# A nanobody against a Herbaspirillum HEAT repeat protein

The binder covers a largely helical surface of a HEAT repeat domain-containing protein from Herbaspirillum, where tyrosine and leucine side chains lie among polar and acidic ones. It is a 114-residue nanobody, numbered sequentially rather than by an antibody scheme.

Target sequence, possibly a single domain: MYKLYDEYLGRDFSSDYWSDEGISQAGLILSRFTDSDWSALATSCLGKPEKWGIRCAETLGDIQSYNAILVLLQLLKSVNSDIRVAVLDSIRSHLSSAAYISPHVQEITDAVAQIRESRGVDHIVNLVLTSIEKQMVRLQMG

Starting nanobody: QVQLQESGGGLVQAGGSLRLSCAASGSTEVFLAMGWYRQAPGKQREFVAISELLGIKYAGSVKGRFTISRDNAKNTVYLQMNSLEPEDTAVYYCNVHHDGVNYWGQGTQVTVSA

Predicted starting complex, target first:
């Protein structure tokens, strides 16, 4: 299933098709992933183009699985700031899953701080970052 | 349906060691993520250690003192706890993430006396 997902994310979609249908179809492929497929995704995702990385982050936001969080955290290591922002936006969908997020609070907190210090961070992105910071404090306090 | 059973808790003096075990049953699959959490009296459950696809992670308070390991043939995760302190006193819970569900054991009490 990994190779199908990889090929699918690389297709020449319009933004409208991706938003309307593409994310849902990629989610169906992910619903069939084995542990081997998740391993292949986690080990390969940083080597992919920017558009592929953003699509990957977007599709993982809807997947209620610890493996989705692991791949999001791998993508969070990207040198591409647009990928990192897309990852943090998708991590927000998982913040109610304390057991999923608690092992990673420091890593997420550090990534938020790094983005806040970069040039070009707009007000809307800062609101997203503030939401994440508040939830990270709650998870640490219990 | 996954079921978890912890063992190895008990009373130990400060500076001592304990080894916790957690056996998983109800699935033939090897789990990608197995871990340990703890809850002290009057506190929220907190992360201790996890063995997952991309490696091993520890809470800062236990790093260097605790070691997580696994026996995949037995679907069992272990927590070796060395240099125990009174602050480590808690109920320790085994945790597995599987098919979008968190599975928790019943917990095992660890008490560290001064």

Every structure here is modelled, and every verdict on binding is a prediction drawn from the modelled interface, not a measurement. Each variant is built on and compared with the incumbent, the best design so far. Mutations always name binder residues.

## CDR3 and CDR2 around the target's Y66 and Y100

G100→S adds a small polar side chain to CDR3, where the glycine only grazes the target's Q64, S65 and Y100. The mutation is predicted to be harmless, but no better, and is not kept. Serine hydrogen-bonds to the Q64 backbone while binder N102 loses its contact with Y100, so gain and loss may cancel.

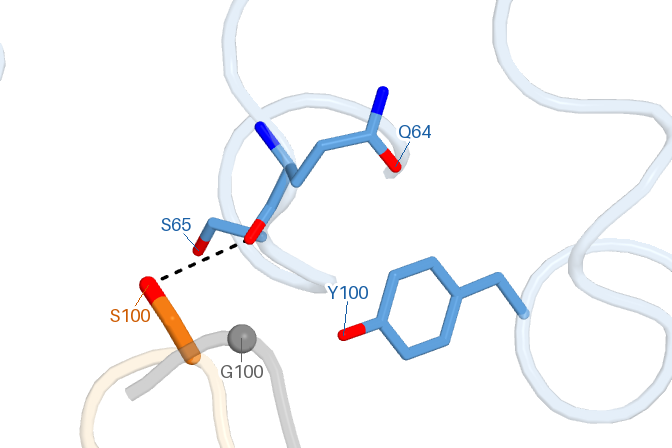
G100→S beside target Q64, S65 and Y100, with the old side chain gray, the new one orange and target residues blue. The close-ups each come from a single predicted structure, whose polar contacts are dashed; a bond that most other predictions lack is treated as absent in the text.

I50→D replaces a CDR2 isoleucine resting against the target's Y66 and P103. This is predicted to impair binding, and I50 stays. The variant has no reliable modelled pose; a charge probably sits badly against two rings that suit a hydrocarbon neighbour.

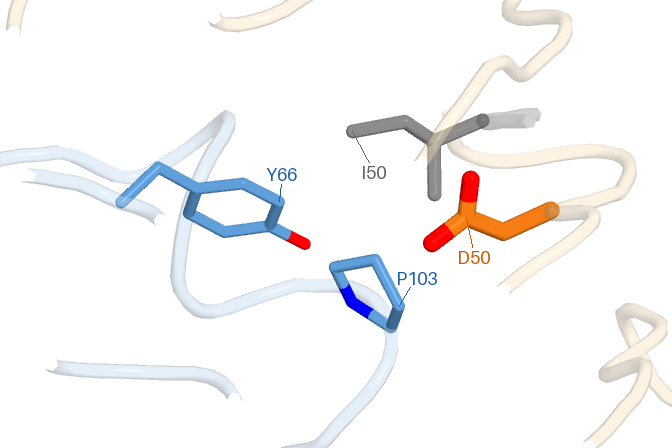
I50→D with target Y66 and P103.

H97→D + N102→W alters two CDR3 residues that lie against the target's Y100, with H97 also touching Y66. The result is a poorer predicted binder and is dropped. Its placement is uncertain, and either the new charge or the added bulk could be responsible.

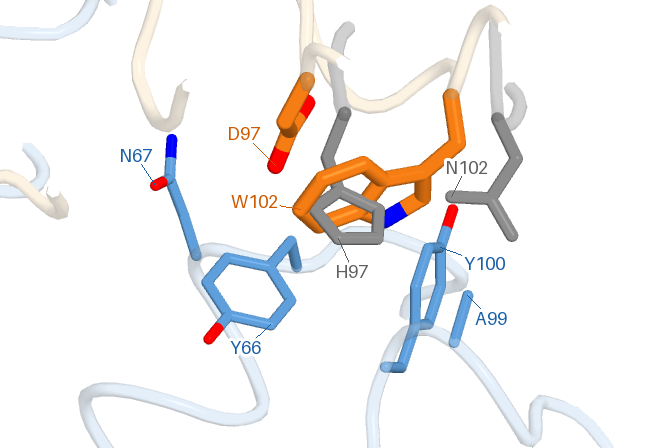
H97→D + N102→W laid onto the earlier design's pose, with target Y66, N67, A99 and Y100.

E52→W puts a large aromatic in place of a CDR2 glutamate that hydrogen-bonds to the target's Y66 and contacts L70. It is predicted to be harmful, so the starting design remains the incumbent. No dependable pose emerges. Tryptophan cannot accept a hydrogen bond as a carboxylate does, and it may also be too big.

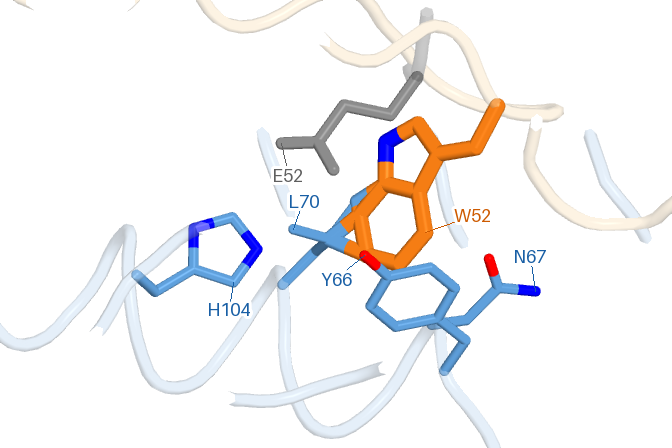
E52→W with target Y66, N67, L70 and H104.

## CDR1 and CDR2 between the target's D35 and Q74

V30→P stiffens CDR1 at a valine that only brushes the target's D35. The mutation is predicted to be neutral and is left behind. Proline makes no lasting target contact, suggesting that the valine contributes little.

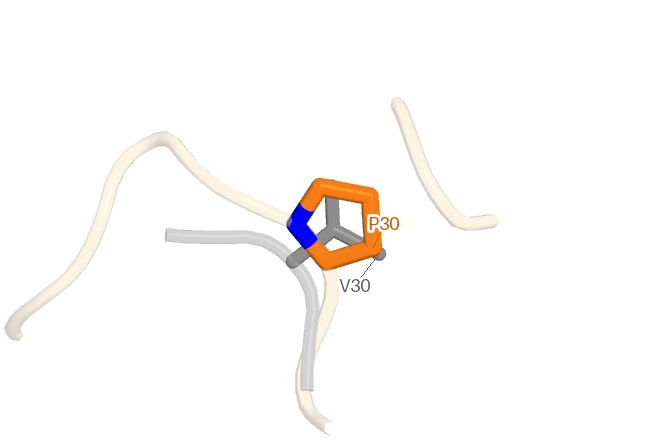
V30→P, with the old binder laid onto the new pose and no target residue near enough to draw.

E52→D shortens by one carbon the acid that meets the target's Y66 and L70. This is predicted to improve binding greatly, and the variant becomes the incumbent. Aspartate keeps the hydrogen bond and the L70 contact and now also packs against Y66, while the backbone of binder L32 gains a hydrogen bond to target D35. The shorter, less flexible acid may let both loops settle closer.

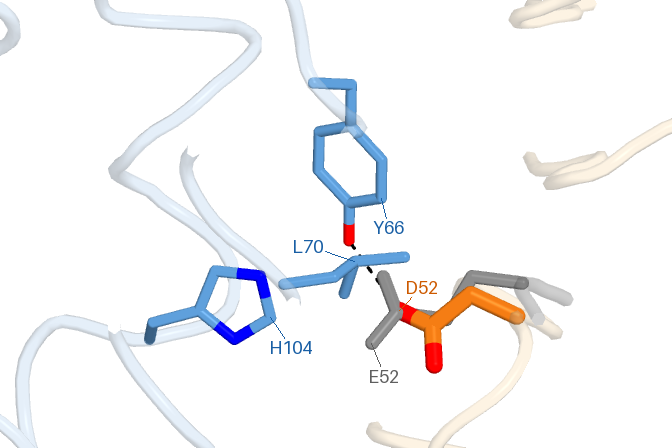
E52→D with target Y66, L70 and H104.

L32→F enlarges that CDR1 leucine, whose side chain touches the target's D35, N67 and L70. The variant is a better predicted binder and takes over as incumbent. Phenylalanine retains those contacts and the backbone hydrogen bond and also reaches W38 and Y66, although binder L54 loses touch with target L73. The ring plausibly fills this partly aromatic site better than leucine.

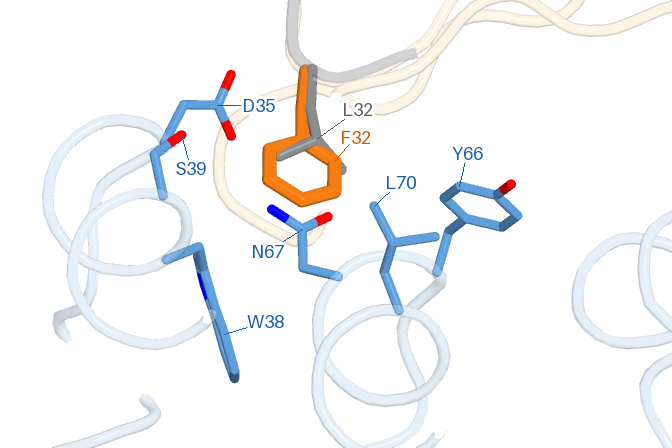
L32→F with target D35, W38, S39, Y66, N67 and L70.

D52→A strips away the carboxylate that hydrogen-bonds to the target's Y66, next to L70. The mutation is predicted to be very harmful, and D52 stays. The model no longer places the binder with confidence. Smallness alone thus seems insufficient: the polar group probably anchors the loop.

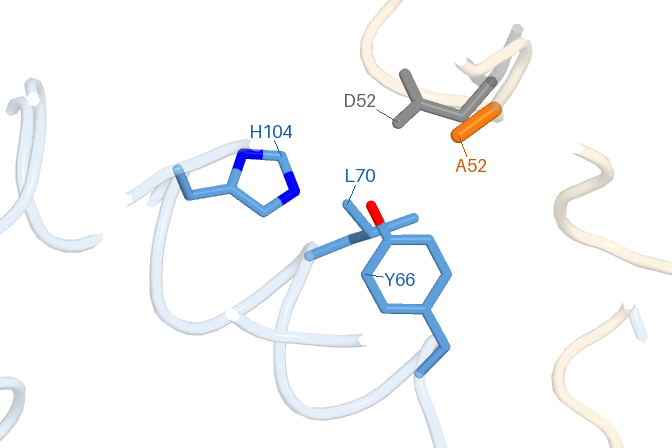
D52→A with target Y66, L70 and H104.

V30→R + L54→F changes both the CDR1 valine at the fringe of target D35 and a CDR2 leucine lying on target L70 and Q74. The pair is predicted to be helpful, and both mutations are carried forward. Arginine still only skims D35, whereas phenylalanine adds A42 and T43 to the leucine's contacts. Broader packing is the likelier explanation, but neither mutation is tested alone.

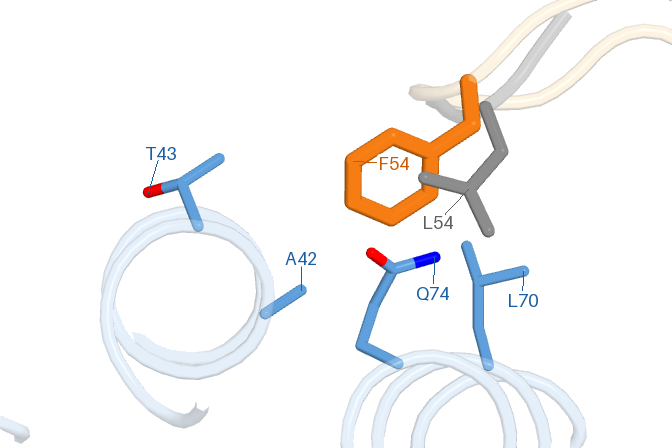
L54→F with target A42, T43, L70 and Q74.

F31→H + D52→Y replaces a CDR1 phenylalanine in marginal contact with target D35, along with the aspartate bonded to target Y66. This variant is a much poorer predicted binder and is discarded. It has no trustworthy pose. Losing the acid would fit the results with tryptophan and alanine, though H31 may share the blame.

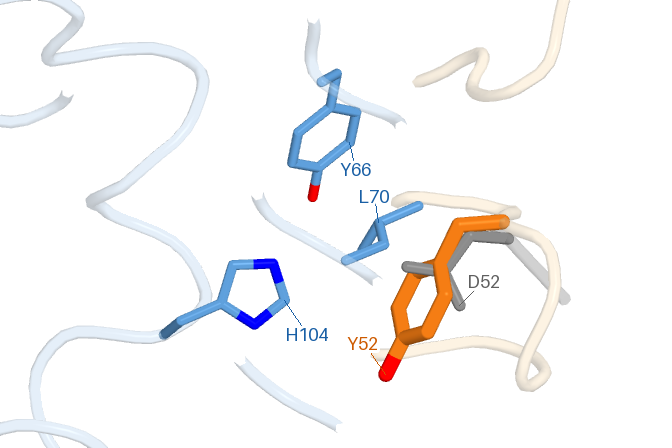
D52→Y with target Y66, L70 and H104.

F32→M trades the ring touching the target's D35, W38, Y66, N67 and L70 for a flexible chain. The swap is predicted to be harmless, without an advantage, so F32 remains. Methionine keeps the backbone hydrogen bond but no longer reaches W38 or Y66. Aromaticity therefore seems optional, and the contacts do not explain why methionine matches phenylalanine when leucine falls short.

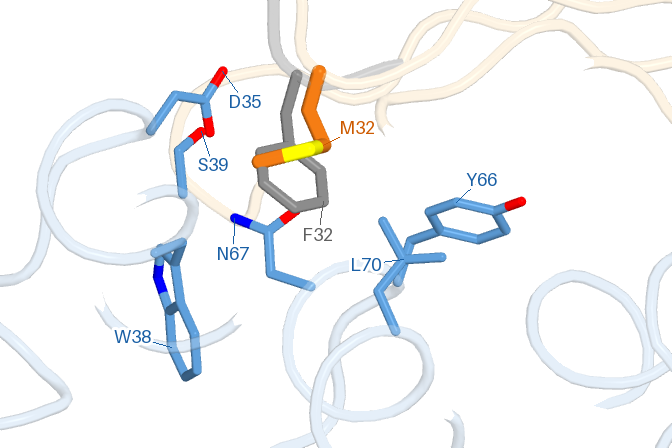
F32→M with target D35, W38, S39, Y66, N67 and L70.

## CDR3 against the target's tyrosines

H97→V places a small branched side chain where histidine touches the target's Y66 and Y100. It is predicted to leave binding about the same, and the incumbent stands. Valine holds on to Y66 alone, so this position's contact with Y100 appears dispensable.

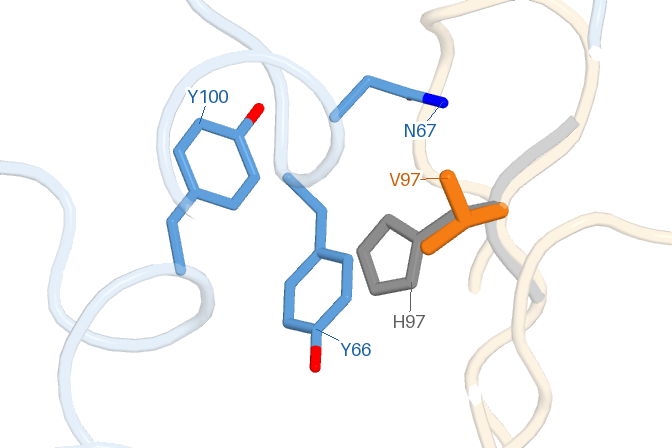
H97→V with target Y66, N67 and Y100.

## The target helix bearing S39, A42 and T43

L53→D makes an acid of the CDR2 leucine resting on the target's S39. The mutation is predicted to impair binding and is not adopted. Aspartate does hydrogen-bond to S39, but that bond probably fails to repay the lost packing and the cost of drawing a charge out of water.

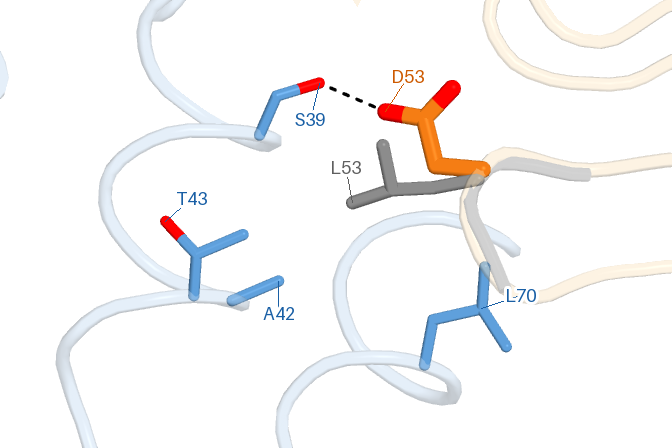
L53→D with target S39, A42, T43 and L70.

F32→W enlarges the ring nestled among the target's D35, W38, Y66, N67 and L70. The variant is a poorer predicted binder, so phenylalanine stays. Tryptophan touches the same residues and hydrogen-bonds to S39, but the backbone bond to D35 disappears. Its bulk may push CDR1 out of position.

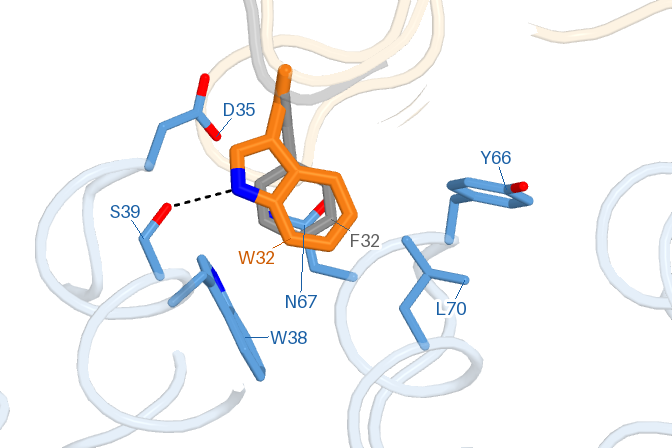
F32→W with target D35, W38, S39, Y66, N67 and L70.

F54→Y adds a hydroxyl to the ring covering the target's A42, T43, L70 and Q74. This is predicted to be harmful, and the incumbent is unchanged. Tyrosine retains only L70; binder F32 also loses target W38, and binder K57 no longer packs against target H104. The hydroxyl seems to fit poorly, shifting the ring and disturbing contacts farther away.

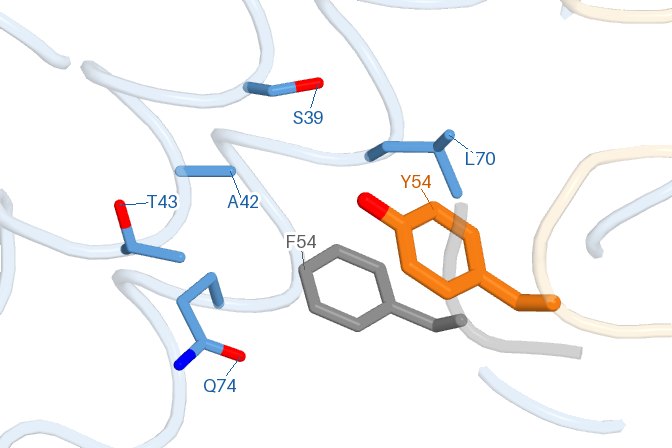
F54→Y with target S39, A42, T43, L70 and Q74.

## What this surface wants from a binder

The best design carries V30→R + L32→F + E52→D + L54→F. It is a much better predicted binder than the start, with a confidently modelled interface.

Final nanobody: QVQLQESGGGLVQAGGSLRLSCAASGSTERFFAMGWYRQAPGKQREFVAISDLFGIKYAGSVKGRFTISRDNAKNTVYLQMNSLEPEDTAVYYCNVHHDGVNYWGQGTQVTVSA

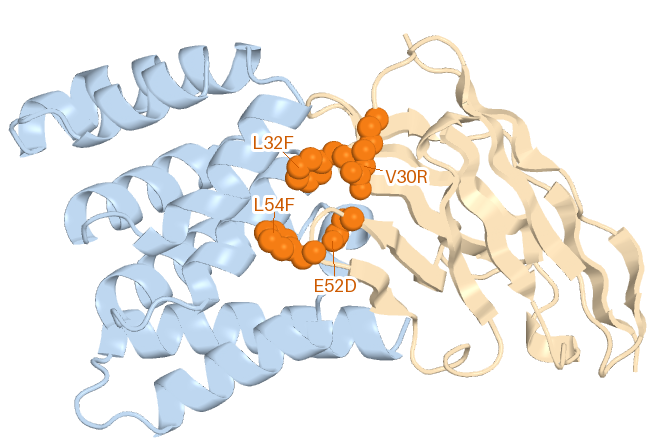
The whole final complex, with the target pale blue, the binder pale orange and side chains that differ from the start as orange spheres.

Above all, the predictions favor a short acid at binder position 52, hydrogen-bonded to the target's Y66 and packed against L70. Around it they favor nonpolar side chains: isoleucine at 50 against target Y66 and P103, leucine at 53 against S39, and phenylalanine at 54 across A42, T43, L70 and Q74. Position 32 suits phenylalanine or methionine, with its backbone bonded to target D35. Positions 30, 97 and 100 tolerate the single mutations tried.

Other modelled contacts go untested. Binder K57 forms a salt bridge with target E107 and a hydrogen bond with H104, and binder H98 and D99 hydrogen-bond to target D35. From the framework, Y37 and W104 meet target A99, while F47 lies on target S102 and P103.

The predictions argue against removing the acid at 52, introducing one at 50 or 53, and enlarging the rings to tryptophan at 32 or tyrosine at 54. On this surface, a new hydrogen bond is not expected to help when it costs existing packing or a backbone bond.